Substitutions in a minibinder against a DjlA N-terminal domain protein

The target is a co-chaperone DjlA N-terminal domain-containing protein from Bacteria division TA06, possibly a single domain of it. Every structure and outcome here is a computed prediction, and none comes from an assay.

Target sequence: MTIEFNTSAEAFIAVAWAVCTADKCGTKEERDYLYEQVRHLDIFEHCDRVEFGNLMGLAYNKIFHTLPCEESALTDEGIECLIQAVNKILTPNQRVEVFRMACGLAGADTVSEREGALLERLRDGFWIDPEVAKGILGG

Starting design: SPFPTYEDFLEPDFDLDEFFDFLKSKVPSAKDVIDELRKIAAEMRKLAEALRNGDVDVSEEDIEELGYEFFAKLFGYNDDLQDAFFEYMRRQ

Modelled complex:
């Protein structure tokens, strides 16, 4: 199975949804945090709060309609498909930024073992330099 | 799937009127956008029935694009409407 994103912003938001679980899916606190993290990035230039909400809905439906899920999250196969689609549209620098966002979203309180495993898979799949990734997680 | 999508609205036993009445009860200020969402959901069902009946002018992509529009409007309106959606679907 494959998916394709129409814009880099859509791909960015899709990764954010992948980090969320069904139990915590898209809370107001998470949406506000995500918006504040991304609103200053070049790919979200001119994206107001309404357009951000639209992208949230588009990406949500695309990945959870298309990609396999099991118990509150995408499966390993689903995550692999997501990574491949993101790599087709994000530059290496943008992949670092999406990884930074994913780490911040996951680590706002505590990072579960499932979230930690997901972040490692994103790090590896986006080809993020291990020292850069260590700085993001350690910082 | 633990993540409800537009496909849940296509299930024959899903009560669209009950769903949209619930949304209106939770977020009365969203009446106009909820009325728009109701029209989109009804069109999705109409196209899904046409596709099932062999209408060659209807494709799954047509329905999928309406689903994308539905979720963009739902999540783009405000947090209360989005929260009401998940509350309802979680009860199902």
């Amino acid at each position: 199975m494959t998916i394709e994103f129409n814009t880099s912003a859509e791909a960015f938001i899709a990764v954010a949804w992948a980090v969320c679980t069904a139990d915590k899916c898209g809370t107001k606190e998470e949406r506000d945090y995500l918006y504040e993290q991304v609103r200053h990035l070049d790919i979200f230039e001119h994206c107001d709060r309404v357009e951000f909400g639209n992208l949230m809905g588009l990406a949500y439906n695309k990945i959870f309609h298309t990609l396999p899920c099991e118990e509150s999250a995408l499966t390993d196969e689903g995550i692999e498909c997501l990574i491949q689609a993101v790599n087709k549209i994000l530059t290496p620098n943008q992949r670092v930024e999406v990884f930074r966002m994913a780490c911040g979203l996951a680590g706002a309180d505590t990072v579960s073992e499932r979230e930690g495993a997901l972040l490692e898979r994103l790090r590896d799949g986006f080809w993020i330099d291990p020292e850069v990734a260590k700085g993001i997680l350690g910082g | 799937s633990p993540f409800p999508t537009y496909e849940d609205f296509l299930e024959p036993d899903f009560d669209l009127d009950e769903f949209f009445d619930f949304l209106k009860s939770k977020v009365p200020s969203a009446k106009d956008v909820i009325d728009e969402l109701r029209k989109i959901a009804a069109e999705m069902r109409k196209l899904a029935e046409a596709l099932r009946n062999g209408d060659v002018d209807v494709s799954e992509e047509d329905i999928e694009e309406l689903g994308y529009e539905f979720f963009a409007k739902l999540f783009g309106y405000n947090d209360d409407l989005q929260d009401a959606f998940f509350e309802y679907m979680r009860r199902q």

The 92-residue binder meets the target with three segments. In its N-terminal loop, Phe3 nestles among target residues including Thr21, Cys25, Tyr60 and Phe64, while Tyr6 and Glu7 of helix 1 hydrogen-bond to target His65. Binder helix 4 lays Tyr68, Phe71, Ala72 and Phe75 along the target helix that carries Asn54, Gly57, Tyr60 and Asn61. Binder helix 5 brings Asp79 and Asp83 to a basic patch around target Arg31, and Phe86 to target Tyr60.

Each variant is made from, and compared with, the parent sequence, meaning the best design so far. All substitutions are in the binder.

1. E64F, in helix 4, is predicted to be very harmful. Binder Glu64 only grazes target His65, yet with phenylalanine there the binder cannot be placed reliably. So faint a contact does not explain the size of the loss.

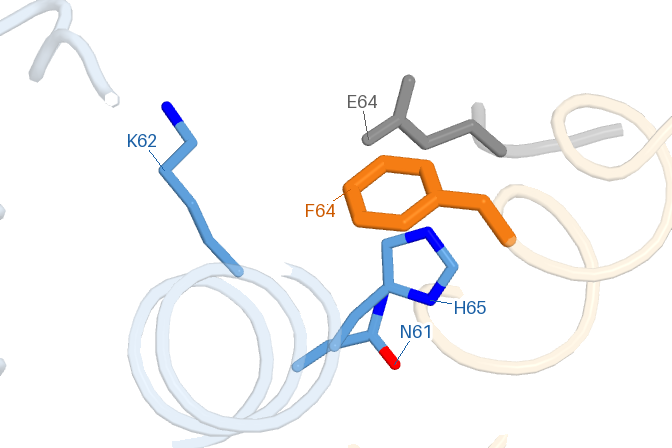
E64F near target Asn61, Lys62 and His65, with the old side chain gray, the new one orange and target residues blue. Dashes in these pictures mark polar contacts in a single prediction; only those that persist from model to model count as bonds in the text.

2. E64G with F71Q, both in helix 4, is expected to hurt badly, and no dependable binding mode emerges. Binder Phe71 ordinarily covers target Gly57, Tyr60 and Asn61, and glutamine is a poor stand-in for a flat, nonpolar ring. Glycine may also loosen the helix, so neither substitution can be blamed alone.

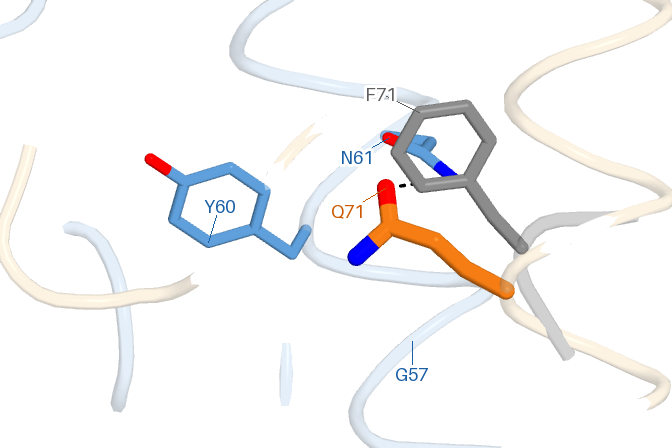
F71Q with target Gly57, Tyr60 and Asn61.

3. N78S, in the loop between helices 4 and 5, is predicted to stabilize the complex. Neither asparagine nor serine makes a lasting contact with the target, so direct contacts do not account for the gain. Serine may better suit the turn that positions the two helices. This variant becomes the parent sequence.

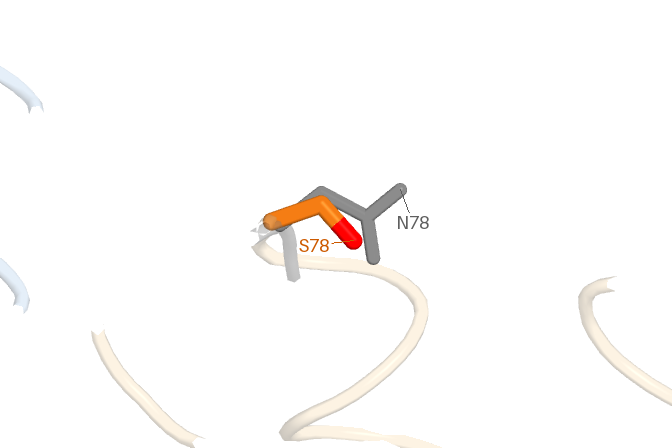
N78S, with no target residue near enough to be drawn.

4. F3L, in the N-terminal loop, is expected to hurt. Leucine still reaches target Thr21, Phe64, Cys69, Ser72 and Ala73, but gives up Ala22, Cys25 and Tyr60. The pocket apparently needs the breadth of a ring as well as a nonpolar side chain.

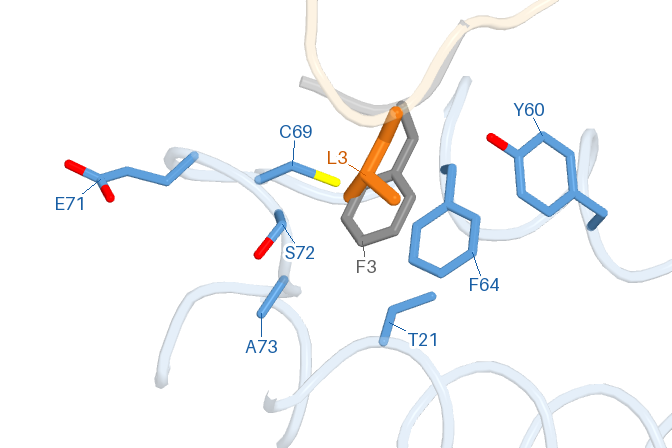
F3L among target residues including Thr21, Tyr60, Phe64 and Cys69.

5. Combining F3L with A72S, in helix 4, is predicted to be harmful. Binder Leu3 touches only target Thr21, Phe64 and Ser72, and the new serine keeps alanine's contact with target Asn54 but not with Leu58. Binder Pro2 and Tyr68 also let go of target Cys69 and Lys62, respectively. Thinner packing at both sites probably contributes.

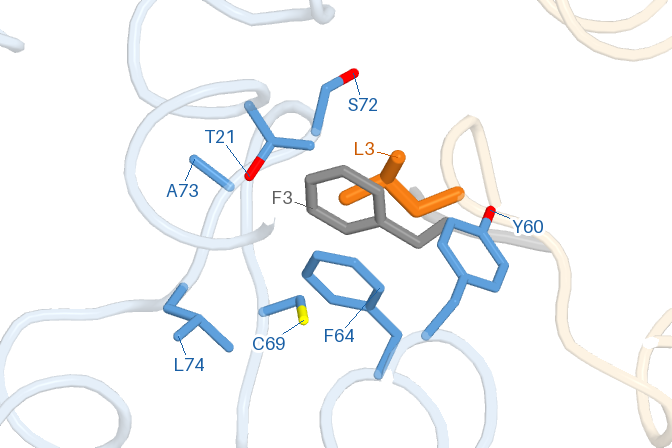
F3L with target Thr21, Tyr60, Phe64, Ser72 and their neighbors.

6. E64S and F71V, together in helix 4, are predicted to destabilize the complex severely, leaving its arrangement uncertain. In the current parent sequence, Glu64 hydrogen-bonds to target His65, which the shorter serine might not reach. Valine is nonpolar but probably too small to replace the ring over target Gly57. The two effects cannot be separated.

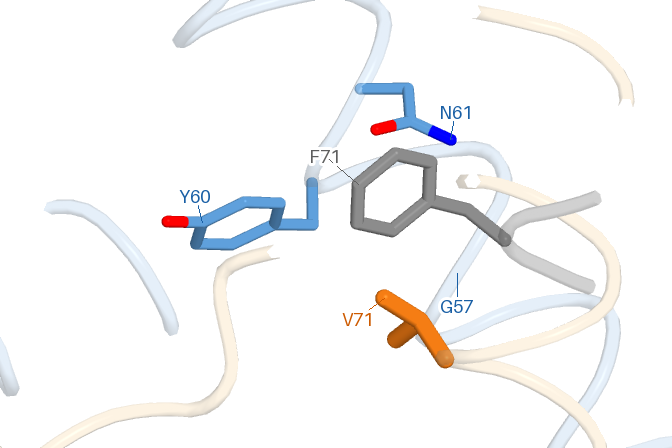
F71V facing target Gly57, Tyr60 and Asn61.

7. F86P, in helix 5, is expected to hurt greatly. The parent's Phe86 rests against target Trp17, Cys25 and Tyr60, whereas the variant finds no convincing position on the target. Proline removes the ring and lacks the backbone NH that a helix needs, so both packing and fold may suffer.

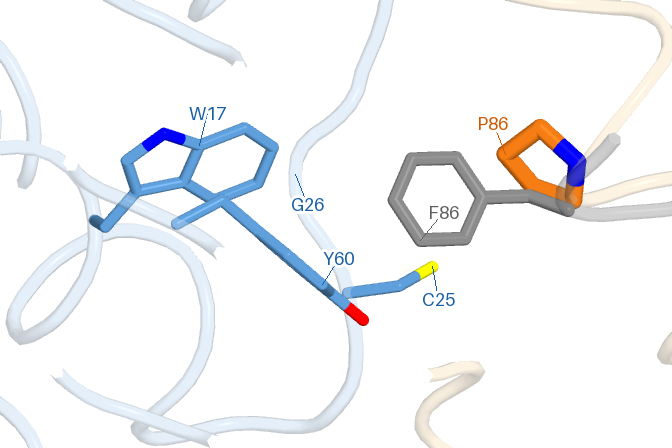
F86P beside target Trp17, Cys25, Gly26 and Tyr60.

8. The pair P2Y, in the N-terminal loop, and A72G, in helix 4, is predicted to be highly harmful. Binder Pro2 touches target Ala22, Cys69, Glu71 and Ser72; tyrosine keeps only the last and adds Cys25. Binder Gly72 merely brushes target Gly53, Asn54 and Gly57, losing alanine's contact with Leu58. Both substitutions make the backbone more flexible, which may add to the cost.

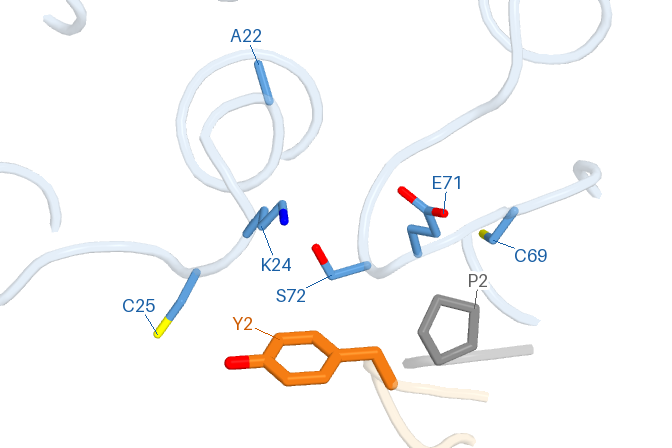
P2Y near target Ala22, Cys25, Cys69, Glu71 and Ser72.

9. On its own, A72S is predicted to destabilize the complex. The helix 4 serine again stays against target Asn54 and loses Leu58, suggesting that in this parent sequence its hydroxyl does not repay the lost nonpolar contact. New polar links from binder Gln82 to target Tyr35 and from binder Asp83 to target Lys28 are not enough to compensate.

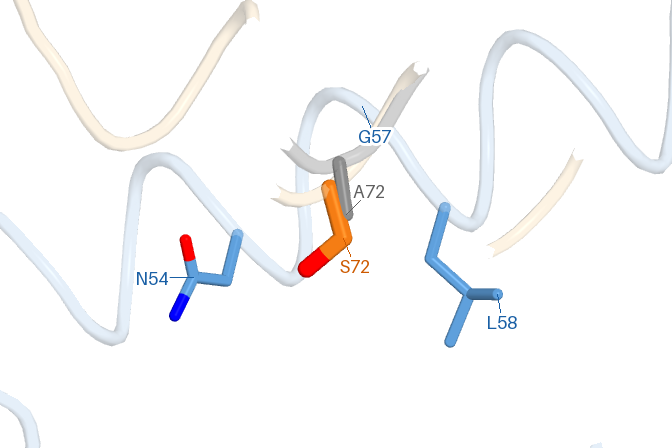
A72S with target Asn54, Gly57 and Leu58.

10. T5V, in the N-terminal loop, is expected to hurt severely. Binder Thr5 lies against target Phe64 and His65, and with valine no trustworthy complex is modelled. The two side chains have nearly the same shape, which points to the hydroxyl. A threonine just before a helix often caps it, and this one may steady helix 1.

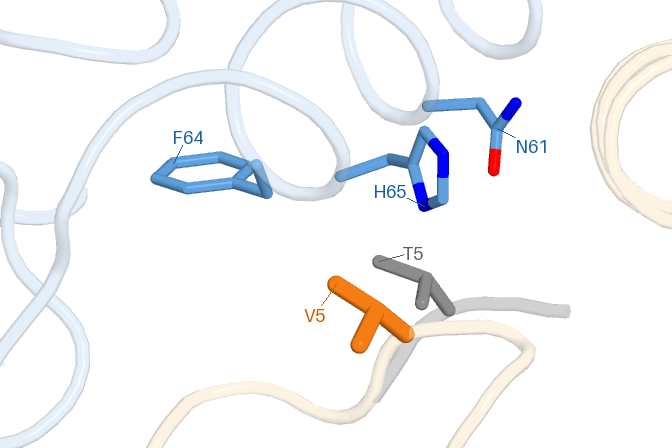
T5V next to target Asn61, Phe64 and His65.

11. For E64Y, in helix 4, the prediction is strongly harmful. The parent's hydrogen bond from Glu64 to target His65 gives way to a model with no reliable placement. As with phenylalanine, a ring seems a poor replacement for the carboxylate here, even when it carries a hydroxyl.

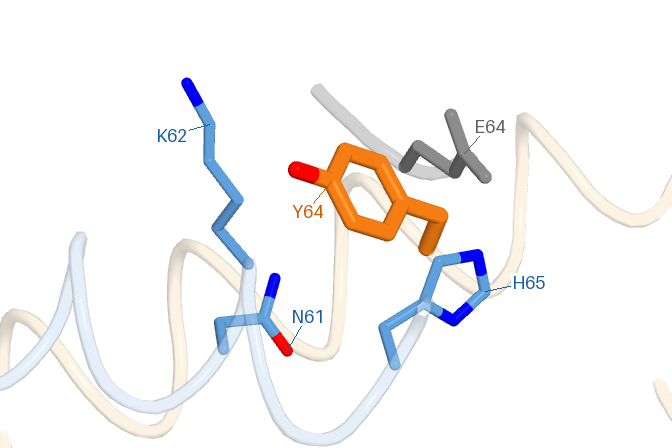
E64Y near target Asn61, Lys62 and His65.

12. E7L, in helix 1, is predicted to be harmful. Leucine remains against target His65 but cannot make the glutamate's hydrogen bond, the likely source of the loss. Helix 5 gains some contacts, including binder Phe85 with target Tyr60, without making up the difference.

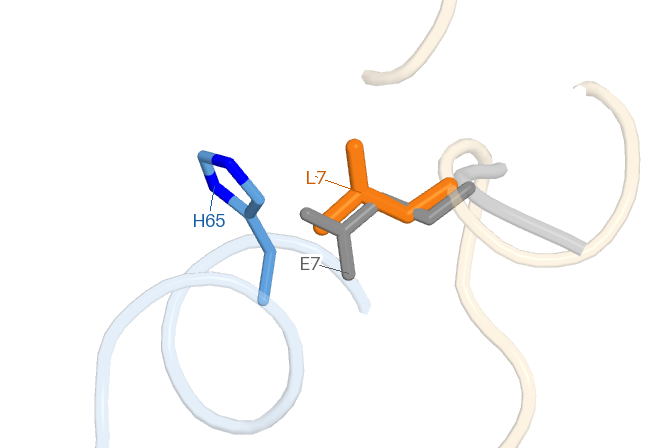
E7L beside target His65.

13. G76L, in helix 4, is predicted to destabilize the complex greatly. Binder Gly76 skims target Val50, Gly53 and Asn54, and the leucine variant has no well-defined binding mode. The two helices probably approach too closely here to admit a bulky side chain.

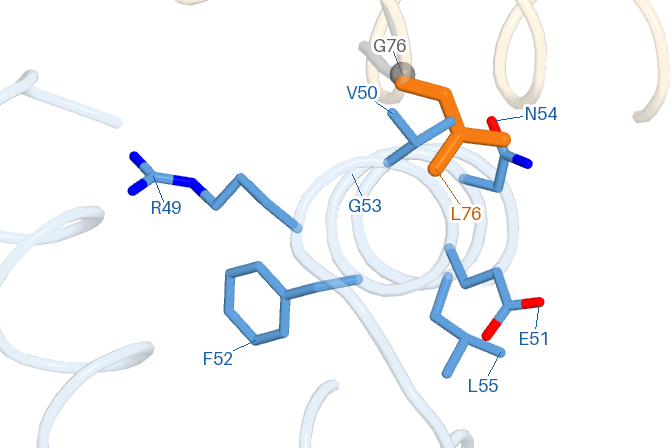
G76L, with the variant laid onto the earlier design's pose, beside target residues including Val50, Gly53 and Asn54.

14. Y68D with A72S, a turn apart in helix 4, is expected to help. Binder Tyr68 leans on target Leu58, Asn61 and Lys62; aspartate keeps the Leu58 contact and hydrogen-bonds to Asn61. Binder Ser72 loses target Leu58 but now has a backbone hydrogen bond with Asn54. Since A72S alone is predicted to hurt, the gain appears to depend on Y68D, perhaps because the smaller residue lets the helix settle closer. Y68D is not tested alone, and both substitutions enter the parent sequence.

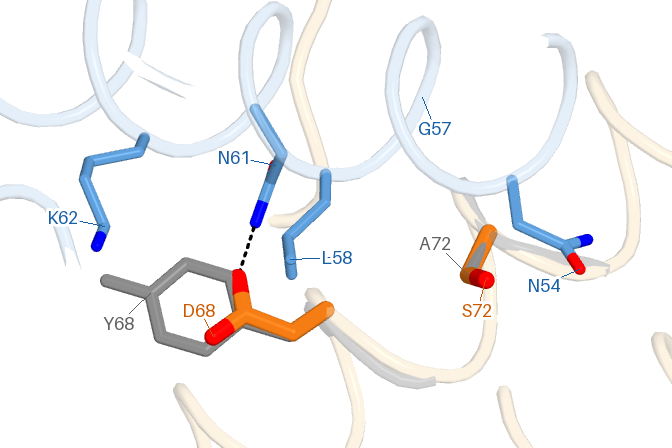
Y68D and A72S with target Asn54, Gly57, Leu58, Asn61 and Lys62.

15. F3L in the N-terminal loop plus E64F in helix 4 is predicted to be harmful. Binder Leu3 shifts to target Trp17, Thr21 and Tyr60, abandoning most of the ring's pocket. The new phenylalanine touches target Asn61, Lys62 and His65 and has a backbone hydrogen bond with Asn61, but the glutamate's bond to His65 is gone. Either loss could contribute.

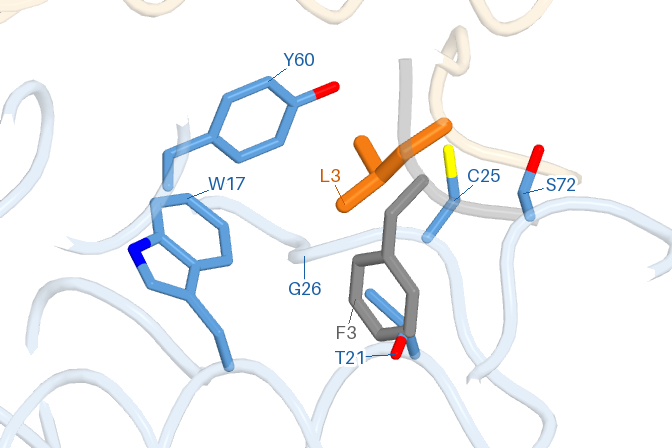
F3L, with the old binder laid onto the new pose, near target Trp17, Thr21, Cys25 and Tyr60.

16. K26E, in helix 2, together with E64F is expected to hurt. Binder position 26 has no persistent target contact with either charge. The helix 4 phenylalanine again trades the hydrogen bond to target His65 for contacts around Asn61, while binder Phe3 loses target Cys69 and Ala73, and binder Thr5 loses His65. The visible damage lies near position 64, though K26E is not isolated.

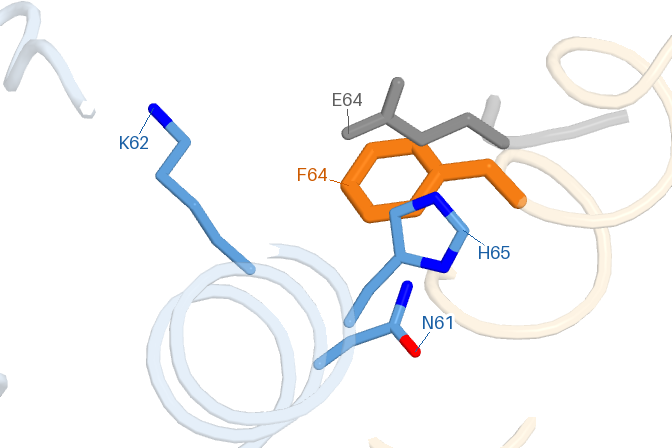
E64F against target Asn61, Lys62 and His65.

17. Pairing F3L with D79S, in helix 5, is predicted to destabilize the complex sharply. Binder Leu3 once more underfills its pocket. Binder Asp79 forms salt bridges with target Arg31 and Arg49, whereas serine only just reaches Arg49. Removing the charge relieves a close approach to target Asp32, but the bridges seem to matter more. The drop exceeds that of F3L alone in an earlier parent sequence, which suggests a cost from D79S too.

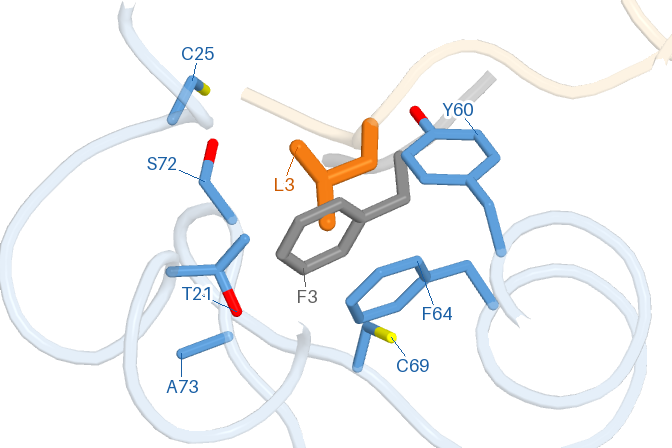
F3L among target Thr21, Cys25, Tyr60, Phe64, Cys69, Ser72 and Ala73.

18. D83N and F85L, both in helix 5, are together predicted to be very harmful. Binder Asn83 touches target Lys28 and hydrogen-bonds to Arg31, but the aspartate's salt bridge is lost. Binder Leu85 drops the phenylalanine's marginal contact with target Tyr60, and binder Phe3 loses target Cys25. The missing charge is a plausible cause, although Phe85 may also support the binder's own fold.

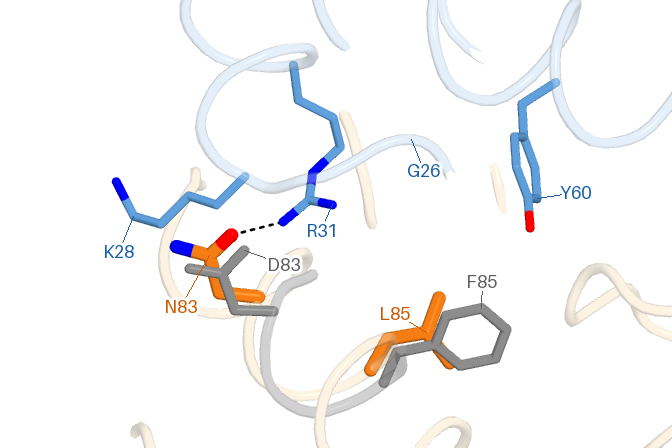
D83N and F85L with target Gly26, Lys28, Arg31 and Tyr60.

19. E64F alone, now in the parent sequence carrying Asp68, Ser72 and Ser78, is expected to hurt. Unlike in variant 1, the binder keeps a defined position, with the ring against target Asn61, Lys62 and His65. The hydrogen bond to His65 disappears, and binder Phe3 and Thr5 lose the same contacts as in variant 16, so those losses do not require K26E. The ring may be nudging the N-terminal loop aside.

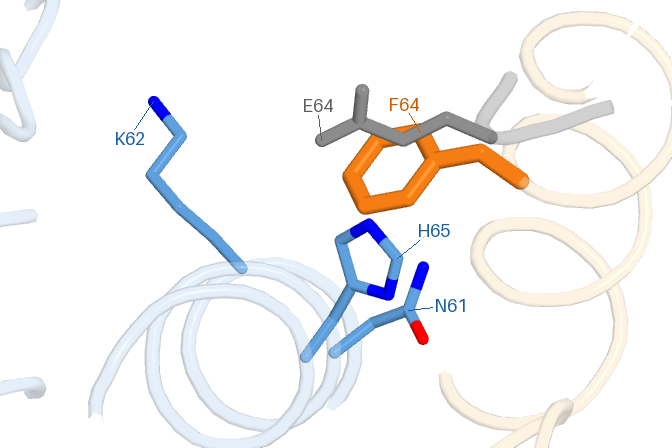
E64F alongside target Asn61, Lys62 and His65.

The best design overall is variant 14, which carries Y68D, A72S and N78S. It is predicted to bind far better than the starting design, and its interface is modelled with confidence.

Final design: SPFPTYEDFLEPDFDLDEFFDFLKSKVPSAKDVIDELRKIAAEMRKLAEALRNGDVDVSEEDIEELGDEFFSKLFGYSDDLQDAFFEYMRRQ

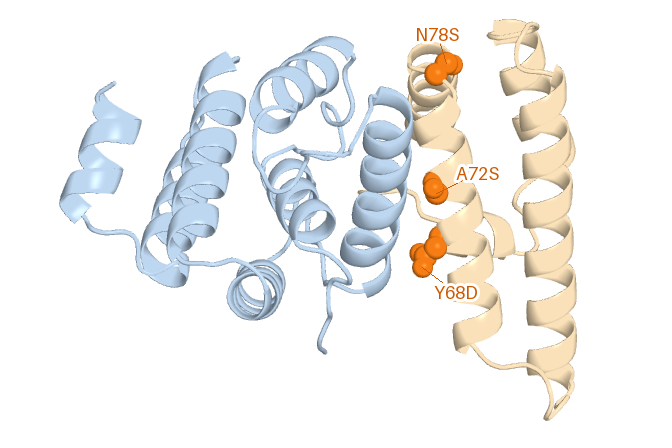
The final complex, with the target pale blue, the binder pale orange and side chains that differ from the start as orange spheres.

Against this target, the predictions favor aromatic rings over the nonpolar surface around its Trp17, Gly57, Tyr60 and Phe64. The case is clearest for binder Phe3, where leucine falls short. Binder Phe71 and Phe86 also appear important, though one is changed only in pairs and the other only to proline. Binder Phe75 covers the same surface but is untested.

Around those rings, the predictions favor polar partners: binder Glu7 and Glu64 for target His65, and Asp79 and Asp83 for target Arg31, with Asp79 also reaching Arg49. The evidence for these two aspartates comes from paired substitutions. Along the target's Asn54 and Asn61, binder Asp68 and Ser72 are favored as a pair. The models also prefer threonine at binder position 5, glycine at 76 and serine at 78, probably for local shape and fit. They argue against a ring at 64, bulk at 76, proline at 86, and Ser72 while Tyr68 remains.